# Changes to a minibinder against UPF0311 protein D6760_02620

The target was the bacterial UPF0311 protein D6760_02620.

Target sequence: MSVLRVPEGPPHLVPLFEMSVDLAAPEIIGPVPEGVRMNLYVTGGWFRGERISGKVLPVGGDWLTLRADGVGQLDVRATVETDDGALVYTWYSGLLYLGEEQRRALERGEMPGGPFRLVTAPMYRTADSRYAWLNQVMAVGRGWSDGSTVEYRVFAVDPAGD

Starting binder: MRKINEQERQVGKRMMKRNNIKTEKEIRKYIQEQIDLWRVYNGDEGLEVFLGVAAYMAAMLMAALQ

Backbone model:
Amino acid sequence: MSVLRVPEGPPHLVPLFEMSVDLAAPEIIGPVPEGVRMNLYVTGGWFRGERISGKVLPVGGDWLTLRADGVGQLDVRATVETDDGALVYTWYSGLLYLGEEQRRALERGEMPGGPFRLVTAPMYRTADSRYAWLNQVMAVGRGWSDGSTVEYRVFAVDPAGD
Amino acid sequence: MRKINEQERQVGKRMMKRNNIKTEKEIRKYIQEQIDLWRVYNGDEGLEVFLGVAAYMAAMLMAALQ
């Protein structure tokens, strides 16, 4: 078999920041062909990292689809503001997972409680020269939610081929 | 089961207003209509997932009824 030229092993992940996002109670549109359509609007939050820190602006949201297989499909757009006044746009897809006990609650006709685990792939854009390096970052996030707050640990995927 | 908070109660109030829901009987009818609509799209596939959401919607509506 031919050997791939890409280096073996997992991509190197570099910590970028941790983040907490506050959400309003969901606006539930209801059943549509792809699942349950619901929107979760951002009301605030914070983020903190070695190279960038600040607050989550109270705009944007998650246009979430809860699929028939129990997986949530995230579709997020948000804006953050750094401590020194830069605006950064972020958008991402991701998946929200139900654990075994949460699925059993659904089978009993109960609304499951958290925590809900998430994995995300955020992208960033800013015109601020201090943070323009973010325009070249591909990231992954691991998340946790209780429905009213979402917490993330976000990592840059290091493109270095050394 | 987690108790409905004030934000969720306000969601319920908006749902009642949009759908002209004023009574518990009307809440049950609305929820059944949502279940019926799920079945239009998915049949019985994933019904337990939607029933969890429907219970949450019902709880928000019941909280708002007061």
């Amino acid at each position: 078999m031919s050997v791939l030229r890409v280096p073996e092993g997992p991509p190197h992940l570099v910590p970028l920041f941790e983040m907490s996002v506050d959400l309003a109670a969901p606006e539930i549109i209801g059943p549509v062909p792809e699942g349950v359509r619901m929107n979760l609007y951002v009301t605030g939050g914070w983020f903190r990292g070695e190279r960038i820190s600040g607050k989550v602006l109270p705009v944007g949201g998650d246009w979430l689809t809860l699929r028939a297989d129990g997986v949530g499909q995230l579709d997020v757009r948000a804006t953050v503001e750094t401590d020194d006044g830069a605006l950064v746009y972020t958008w991402y897809s991701g998946l929200l997972y139900l654990g075994e006990e949460q699925r059993r609650a659904l089978e009993r006709g109960e609304m499951p409680g958290g925590p809900f685990r998430l994995v995300t792939a955020p992208m960033y854009r800013t015109a601020d020269s201090r943070y323009a390096w973010l325009n070249q970052v591909m990231a992954v996030g691991r998340g946790w939610s209780d429905g009213s707050t979402v917490e993330y640990r976000v990592f840059a995927v290091d493109p270095a081929g050394d | 089961m987690r108790k409905i908070n004030e934000q969720e109660r306000q969601v319920g109030k908006r749902m009642m207003k949009r759908n002209n829901i004023k009574t518990e009987k009307e809440i049950r009818k609305y929820i059944q209509e949502q279940i019926d609509l799920w079945r239009v799209y998915n049949g019985d596939e994933g019904l337990e997932v939607f029933l969890g959401v429907a219970a949450y919607m019902a709880a928000m509506l019941m909280a708002a009824l007061q």

All structures and binding effects here were model predictions, and experiments might show otherwise.

## Q7S + E48S

The complex bearing Q7S + E48S was predicted to be tighter than the starting one. In binder helix 1, S7 preserved glutamine's hydrogen bond to the target's A25 backbone. In helix 3, S48 settled against target E107, which E48 had only grazed. Removing a negative charge there may have helped, though the changes were not separated. This design became the incumbent.

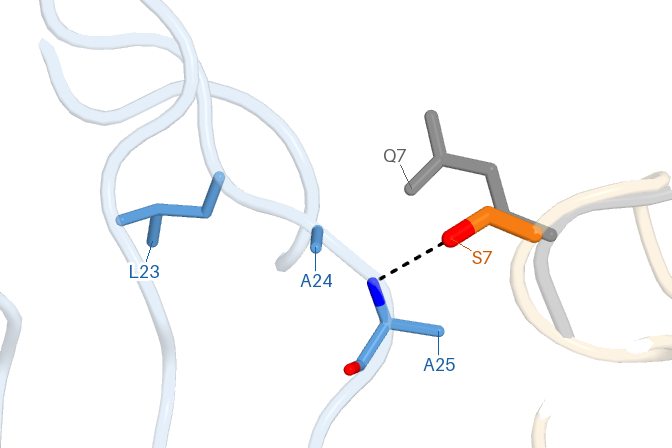
Q7S beside target L23, A24 and A25, with the old side chain gray, the new one orange and target residues blue. Here and below, any dashes link polar atoms that lie close in one sampled model; some don't hold up in repeat predictions, and the text doesn't count them.

## N42H + A55G

Our model estimated that N42H + A55G boosted binding. In helix 2, N42 had hardly reached the target, whereas H42 hydrogen-bonded to its V32 backbone and rested against P33. Position 55, in helix 3, stayed peripheral. The histidine was the more plausible contributor, but was not tested alone. Both changes were carried forward.

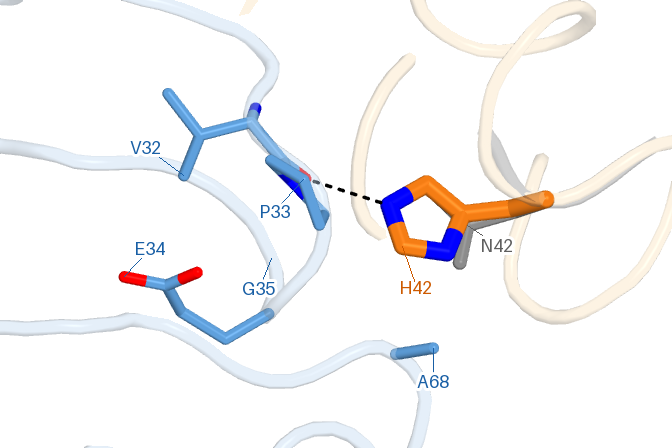
N42H with target V32, P33, E34, G35 and A68.

## W38V

The W38V variant was a much weaker predicted binder than the incumbent. The helix 2 tryptophan had spanned target P31, G35, V36 and A68; valine reached only P31. Binder V53 also lost target V36 and M38, suggesting that the large ring supported neighbouring packing too.

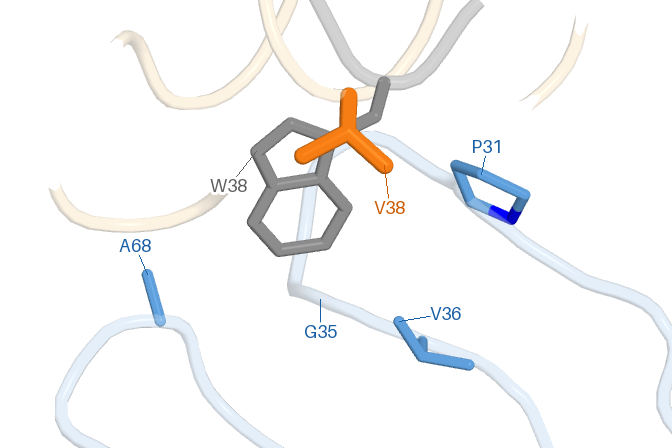
W38V with target P31, G35, V36 and A68.

## H42Y + Y56I

With H42Y + Y56I in place, the binder was predicted to fall far short of the incumbent. Y42 traded histidine's hydrogen bond for others to the target's P33 and G35 backbone. In helix 3, I56 kept target M111 and gained E110 but lost P26 and I28, while binder V53 lost I28 and M38. The lost hydrophobic packing may have outweighed the new contacts.

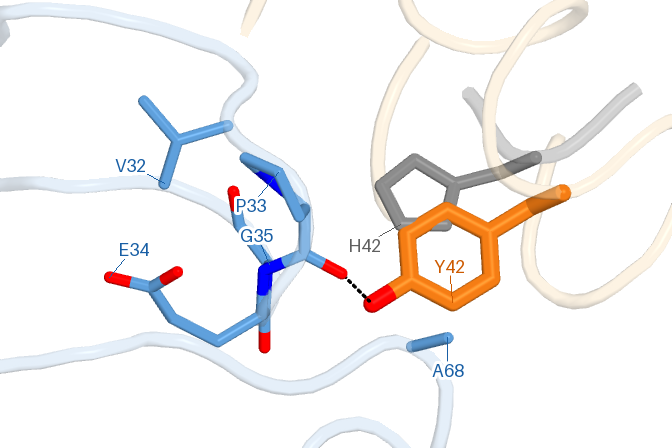
H42Y with target V32, P33, E34, G35 and A68.

## V53L

The modelled complex bearing V53L was looser than the incumbent's. Valine in helix 3 had fitted against target I28, V36 and M38, but leucine retained only V36. Since both are hydrophobic, shape probably mattered more than added bulk.

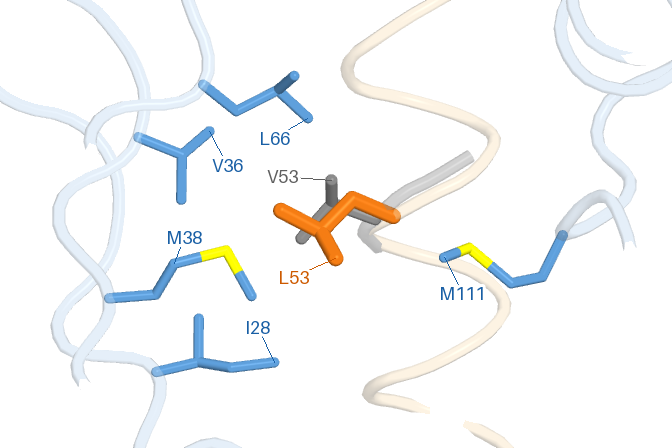
V53L with target I28, V36, M38, L66 and M111.

## E8V + Y56M

Our model estimated that E8V + Y56M greatly diminished binding. V8, in helix 1, largely gave up glutamate's contact with target A25. M56 kept target I28 and M111 but lost P26, which binder M60 picked up. Either loss could have contributed.

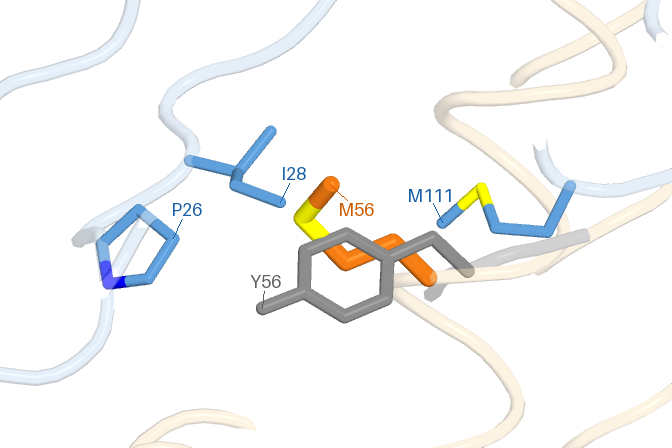
Y56M with target P26, I28 and M111.

## L51N + Y56R

Set against the incumbent, L51N + Y56R gave a weaker predicted binder. Position 51, in helix 3, remained marginal to the interface. R56 kept only target M111, and binder H42 and V53 lost target P33 and I28, respectively. A flexible, charged side chain probably suited this nonpolar patch less than a ring did.

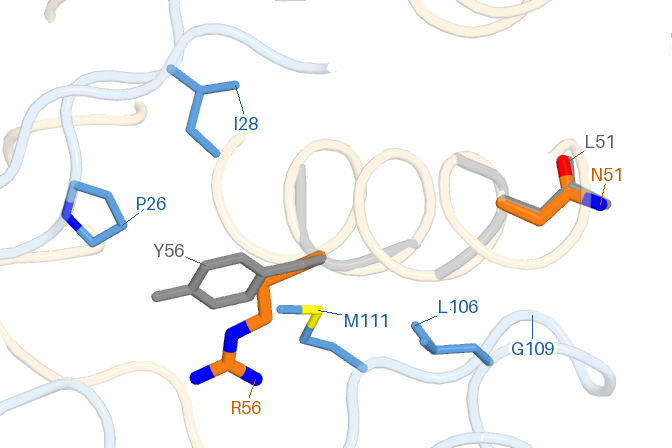
L51N + Y56R with target P26, I28, L106, G109 and M111.

## M1V

With M1V in place, the binder roughly matched the incumbent in predicted binding. Neither residue at this terminal position held a persistent contact with the target, and the change was not kept.

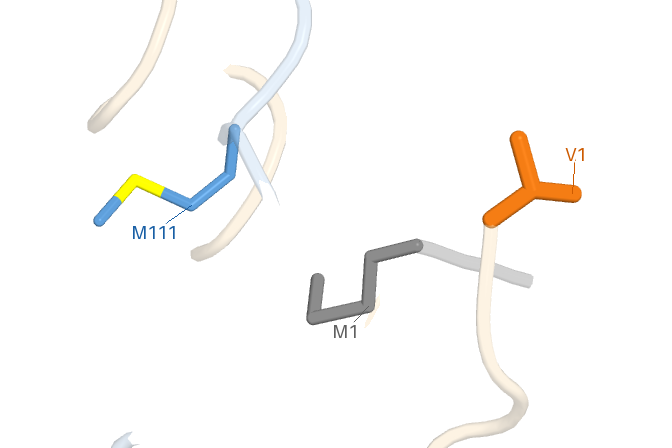
M1V with target M111.

## Y41S + F50Y

The complex bearing Y41S + F50Y was predicted to be much looser than the incumbent's. In helix 2, Y41 had covered target P31, V32 and P33, whereas serine merely brushed P31. In helix 3, Y50 retained phenylalanine's contacts with target P31 and V36. Losing the ring at 41 was the visible cost, though the added hydroxyl at 50 may also have hurt.

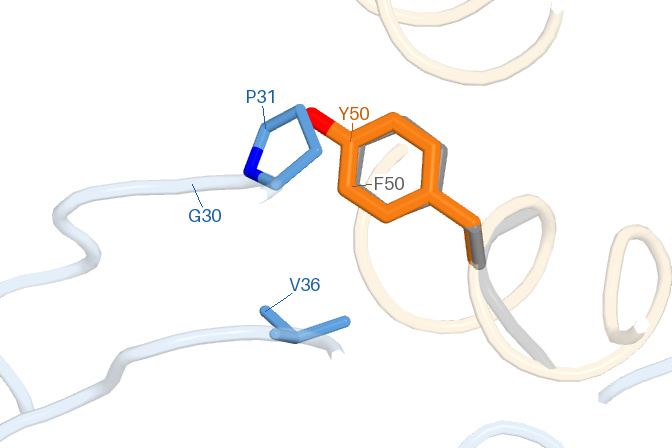
F50Y with target G30, P31 and V36.

## S7F

Our model estimated that S7F diminished binding. Phenylalanine's side chain cannot donate the hydrogen bond that serine had made to the target's A25 backbone. Binder E8 and V11 also lost A25, suggesting that the bulky ring eased helix 1 away.

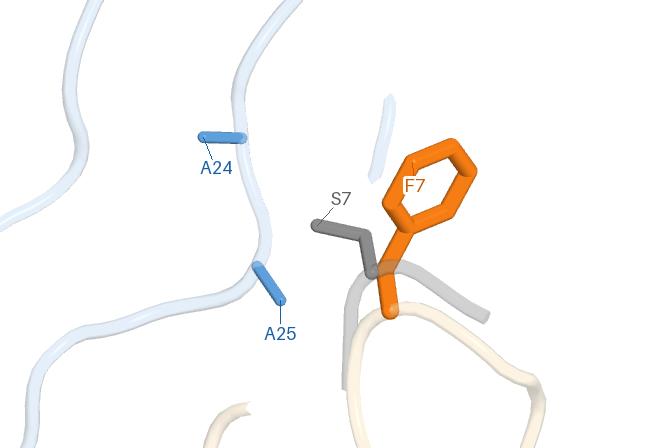
S7F with target A24 and A25.

## Y56V

The Y56V variant was a weaker predicted binder than the incumbent. Valine touched target M111 but no longer reached P26 or I28, and new contacts from binder E45 and M60 evidently did not compensate. This isolated change supported a role for tyrosine in bridging the patch.

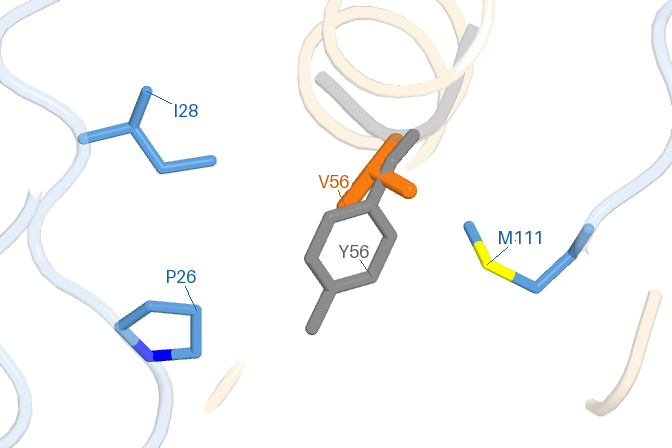
Y56V with target P26, I28 and M111.

## W38I + G52P

With W38I + G52P in place, the binder was expected to underperform the incumbent by a wide margin. I38, like valine earlier, retained only target P31. P52 pressed against target L106 and G109 to M111, which glycine had only skimmed, but binder S48, V49 and F50 lost target E107, L66 and P31, respectively. Proline may have distorted helix 3, although losing tryptophan could have sufficed.

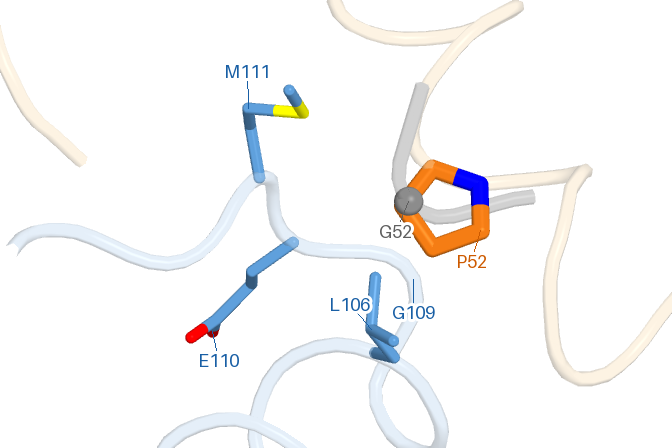
G52P with target L106, G109, E110 and M111.

## E45A + V53Y

The modelled complex bearing E45A + V53Y was far looser than the incumbent's. Binder loop position 45 stayed at the fringe of target A68. Y53 kept target M38 but lost I28 and V36, and binder V49 lost L66. As with leucine, a larger residue at 53 seemed to fit poorly.

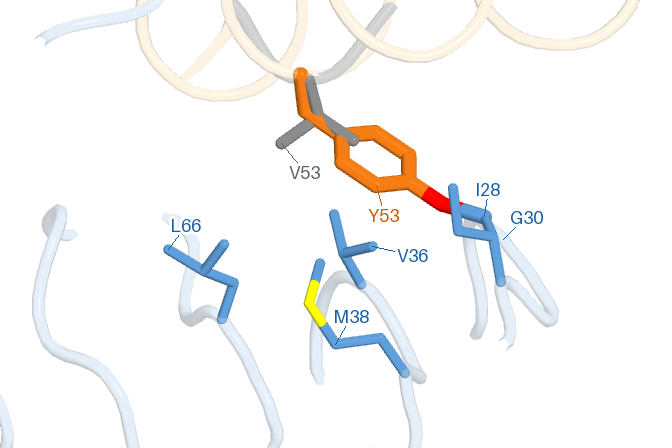
V53Y with target I28, G30, V36, M38 and L66.

## Y41G

Our model estimated that Y41G weakened binding. Glycine made no lasting target contact, forfeiting tyrosine's cover of P31 to P33. It may also have made helix 2 less stable.

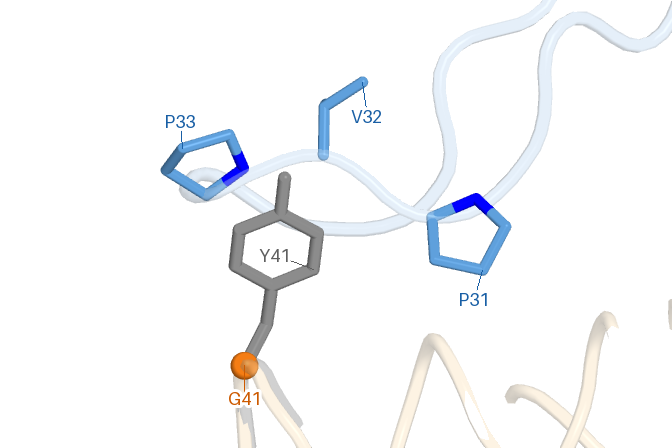
Y41G with target P31, V32 and P33.

## G52A

Set against the incumbent, G52A gave a stronger predicted binder. Alanine nestled against target G109, E110 and M111 and formed a backbone-to-backbone hydrogen bond with G109. Binder S48 also gained a hydrogen bond to the target's L106 backbone. The methyl group probably filled a small gap while steadying helix 3. This design became the incumbent.

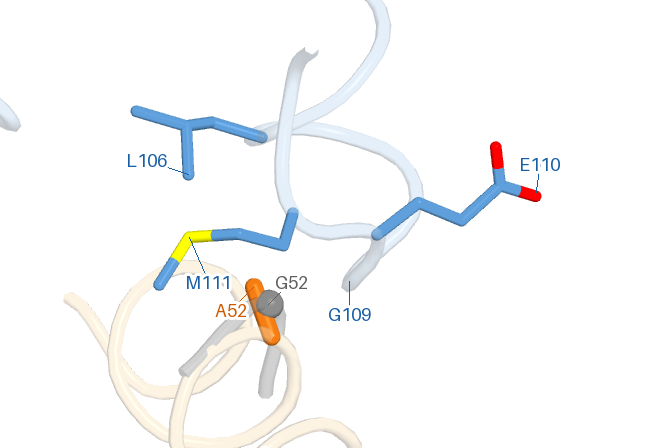
G52A with target L106, G109, E110 and M111.

## Y41R

With Y41R in place, the binder was predicted to underperform the incumbent. Arginine hydrogen-bonded to the target's P31 backbone and touched V32, but lost packing against both prolines. Aromatic rings stack well on proline, which may explain why a polar bond was no substitute.

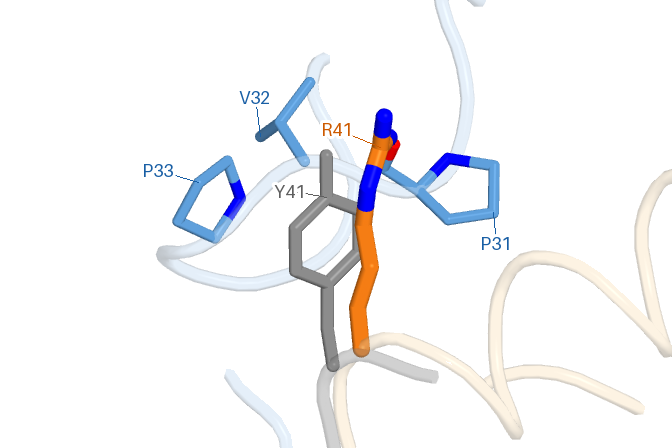
Y41R with target P31, V32 and P33.

## E8N

The complex bearing E8N was predicted to be looser than the incumbent's. N8 lost target A25 and the binder shifted, with helix 3 gaining contact with target R103. Binder S7 and S48 both lost their hydrogen bonds to the target backbone. The contacts did not explain why so small a change moved the binder.

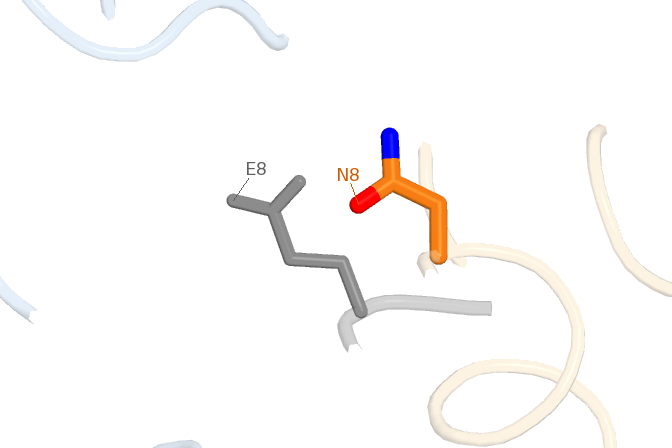
E8N, with the old binder laid onto the new pose and no target residue near enough to draw.

## S48D + M57L

Our model estimated that S48D + M57L reduced binding. In helix 3, L57 kept methionine's contact with target I28. D48 lost the hydrogen bond to target L106 and the contact with E107, while binder A52 came away from G109 and E110. Repulsion between aspartate and target E107 was a plausible cause, though it was not isolated.

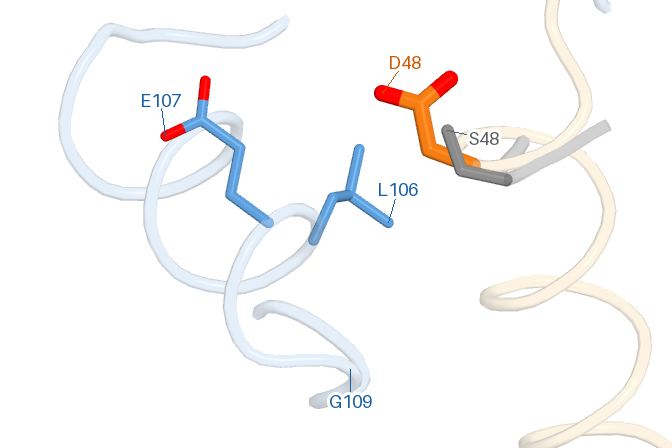
S48D with target L106, E107 and G109.

## Final design and the target's preferences

The best design carried Q7S + N42H + E48S + G52A + A55G. It was predicted to bind far better than the starting binder, with a confidently modelled interface.

Final binder: MRKINESERQVGKRMMKRNNIKTEKEIRKYIQEQIDLWRVYHGDEGLSVFLAVAGYMAAMLMAALQ

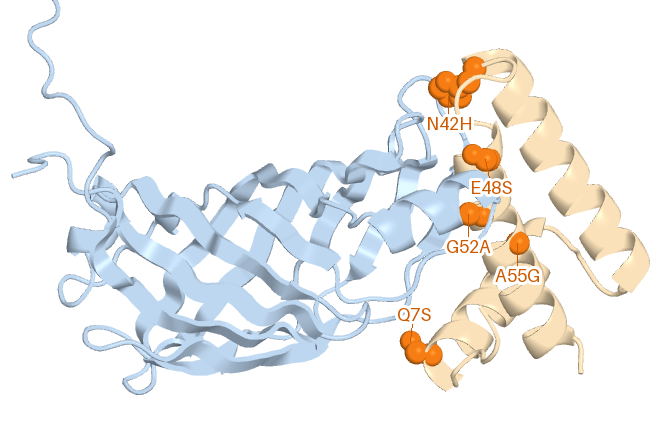
The final complex, with the target pale blue, the binder pale orange and side chains that differ from the start as orange spheres.

The predictions favored a hydrophobic centre built on large binder aromatics: W38 across target P31, G35, V36 and A68; Y41 over P31 to P33; and Y56 bridging P26, I28 and M111. Compact V53 suited the surface at target I28 and V36, with binder L37, V49, F50, M57 and M60 completing the packing.

At the edges, they favored residues able to hydrogen-bond to the target's backbone: binder S7 to A25, H42 to V32, S48 to L106 and, through its own backbone, A52 to G109. Of these gains, only alanine's was tested alone. In helix 1, binder E8 and V11 lay against target A25, while R14 and R18 formed salt bridges with E27, although neither arginine was varied.

The predictions disfavored replacing the aromatics at binder positions 38, 41 and 56, enlarging 53, placing a bulky hydrophobe at 7 or replacing E8. Less certainly, because the evidence came from paired changes, they argued against an acid at 48 or a proline at 52.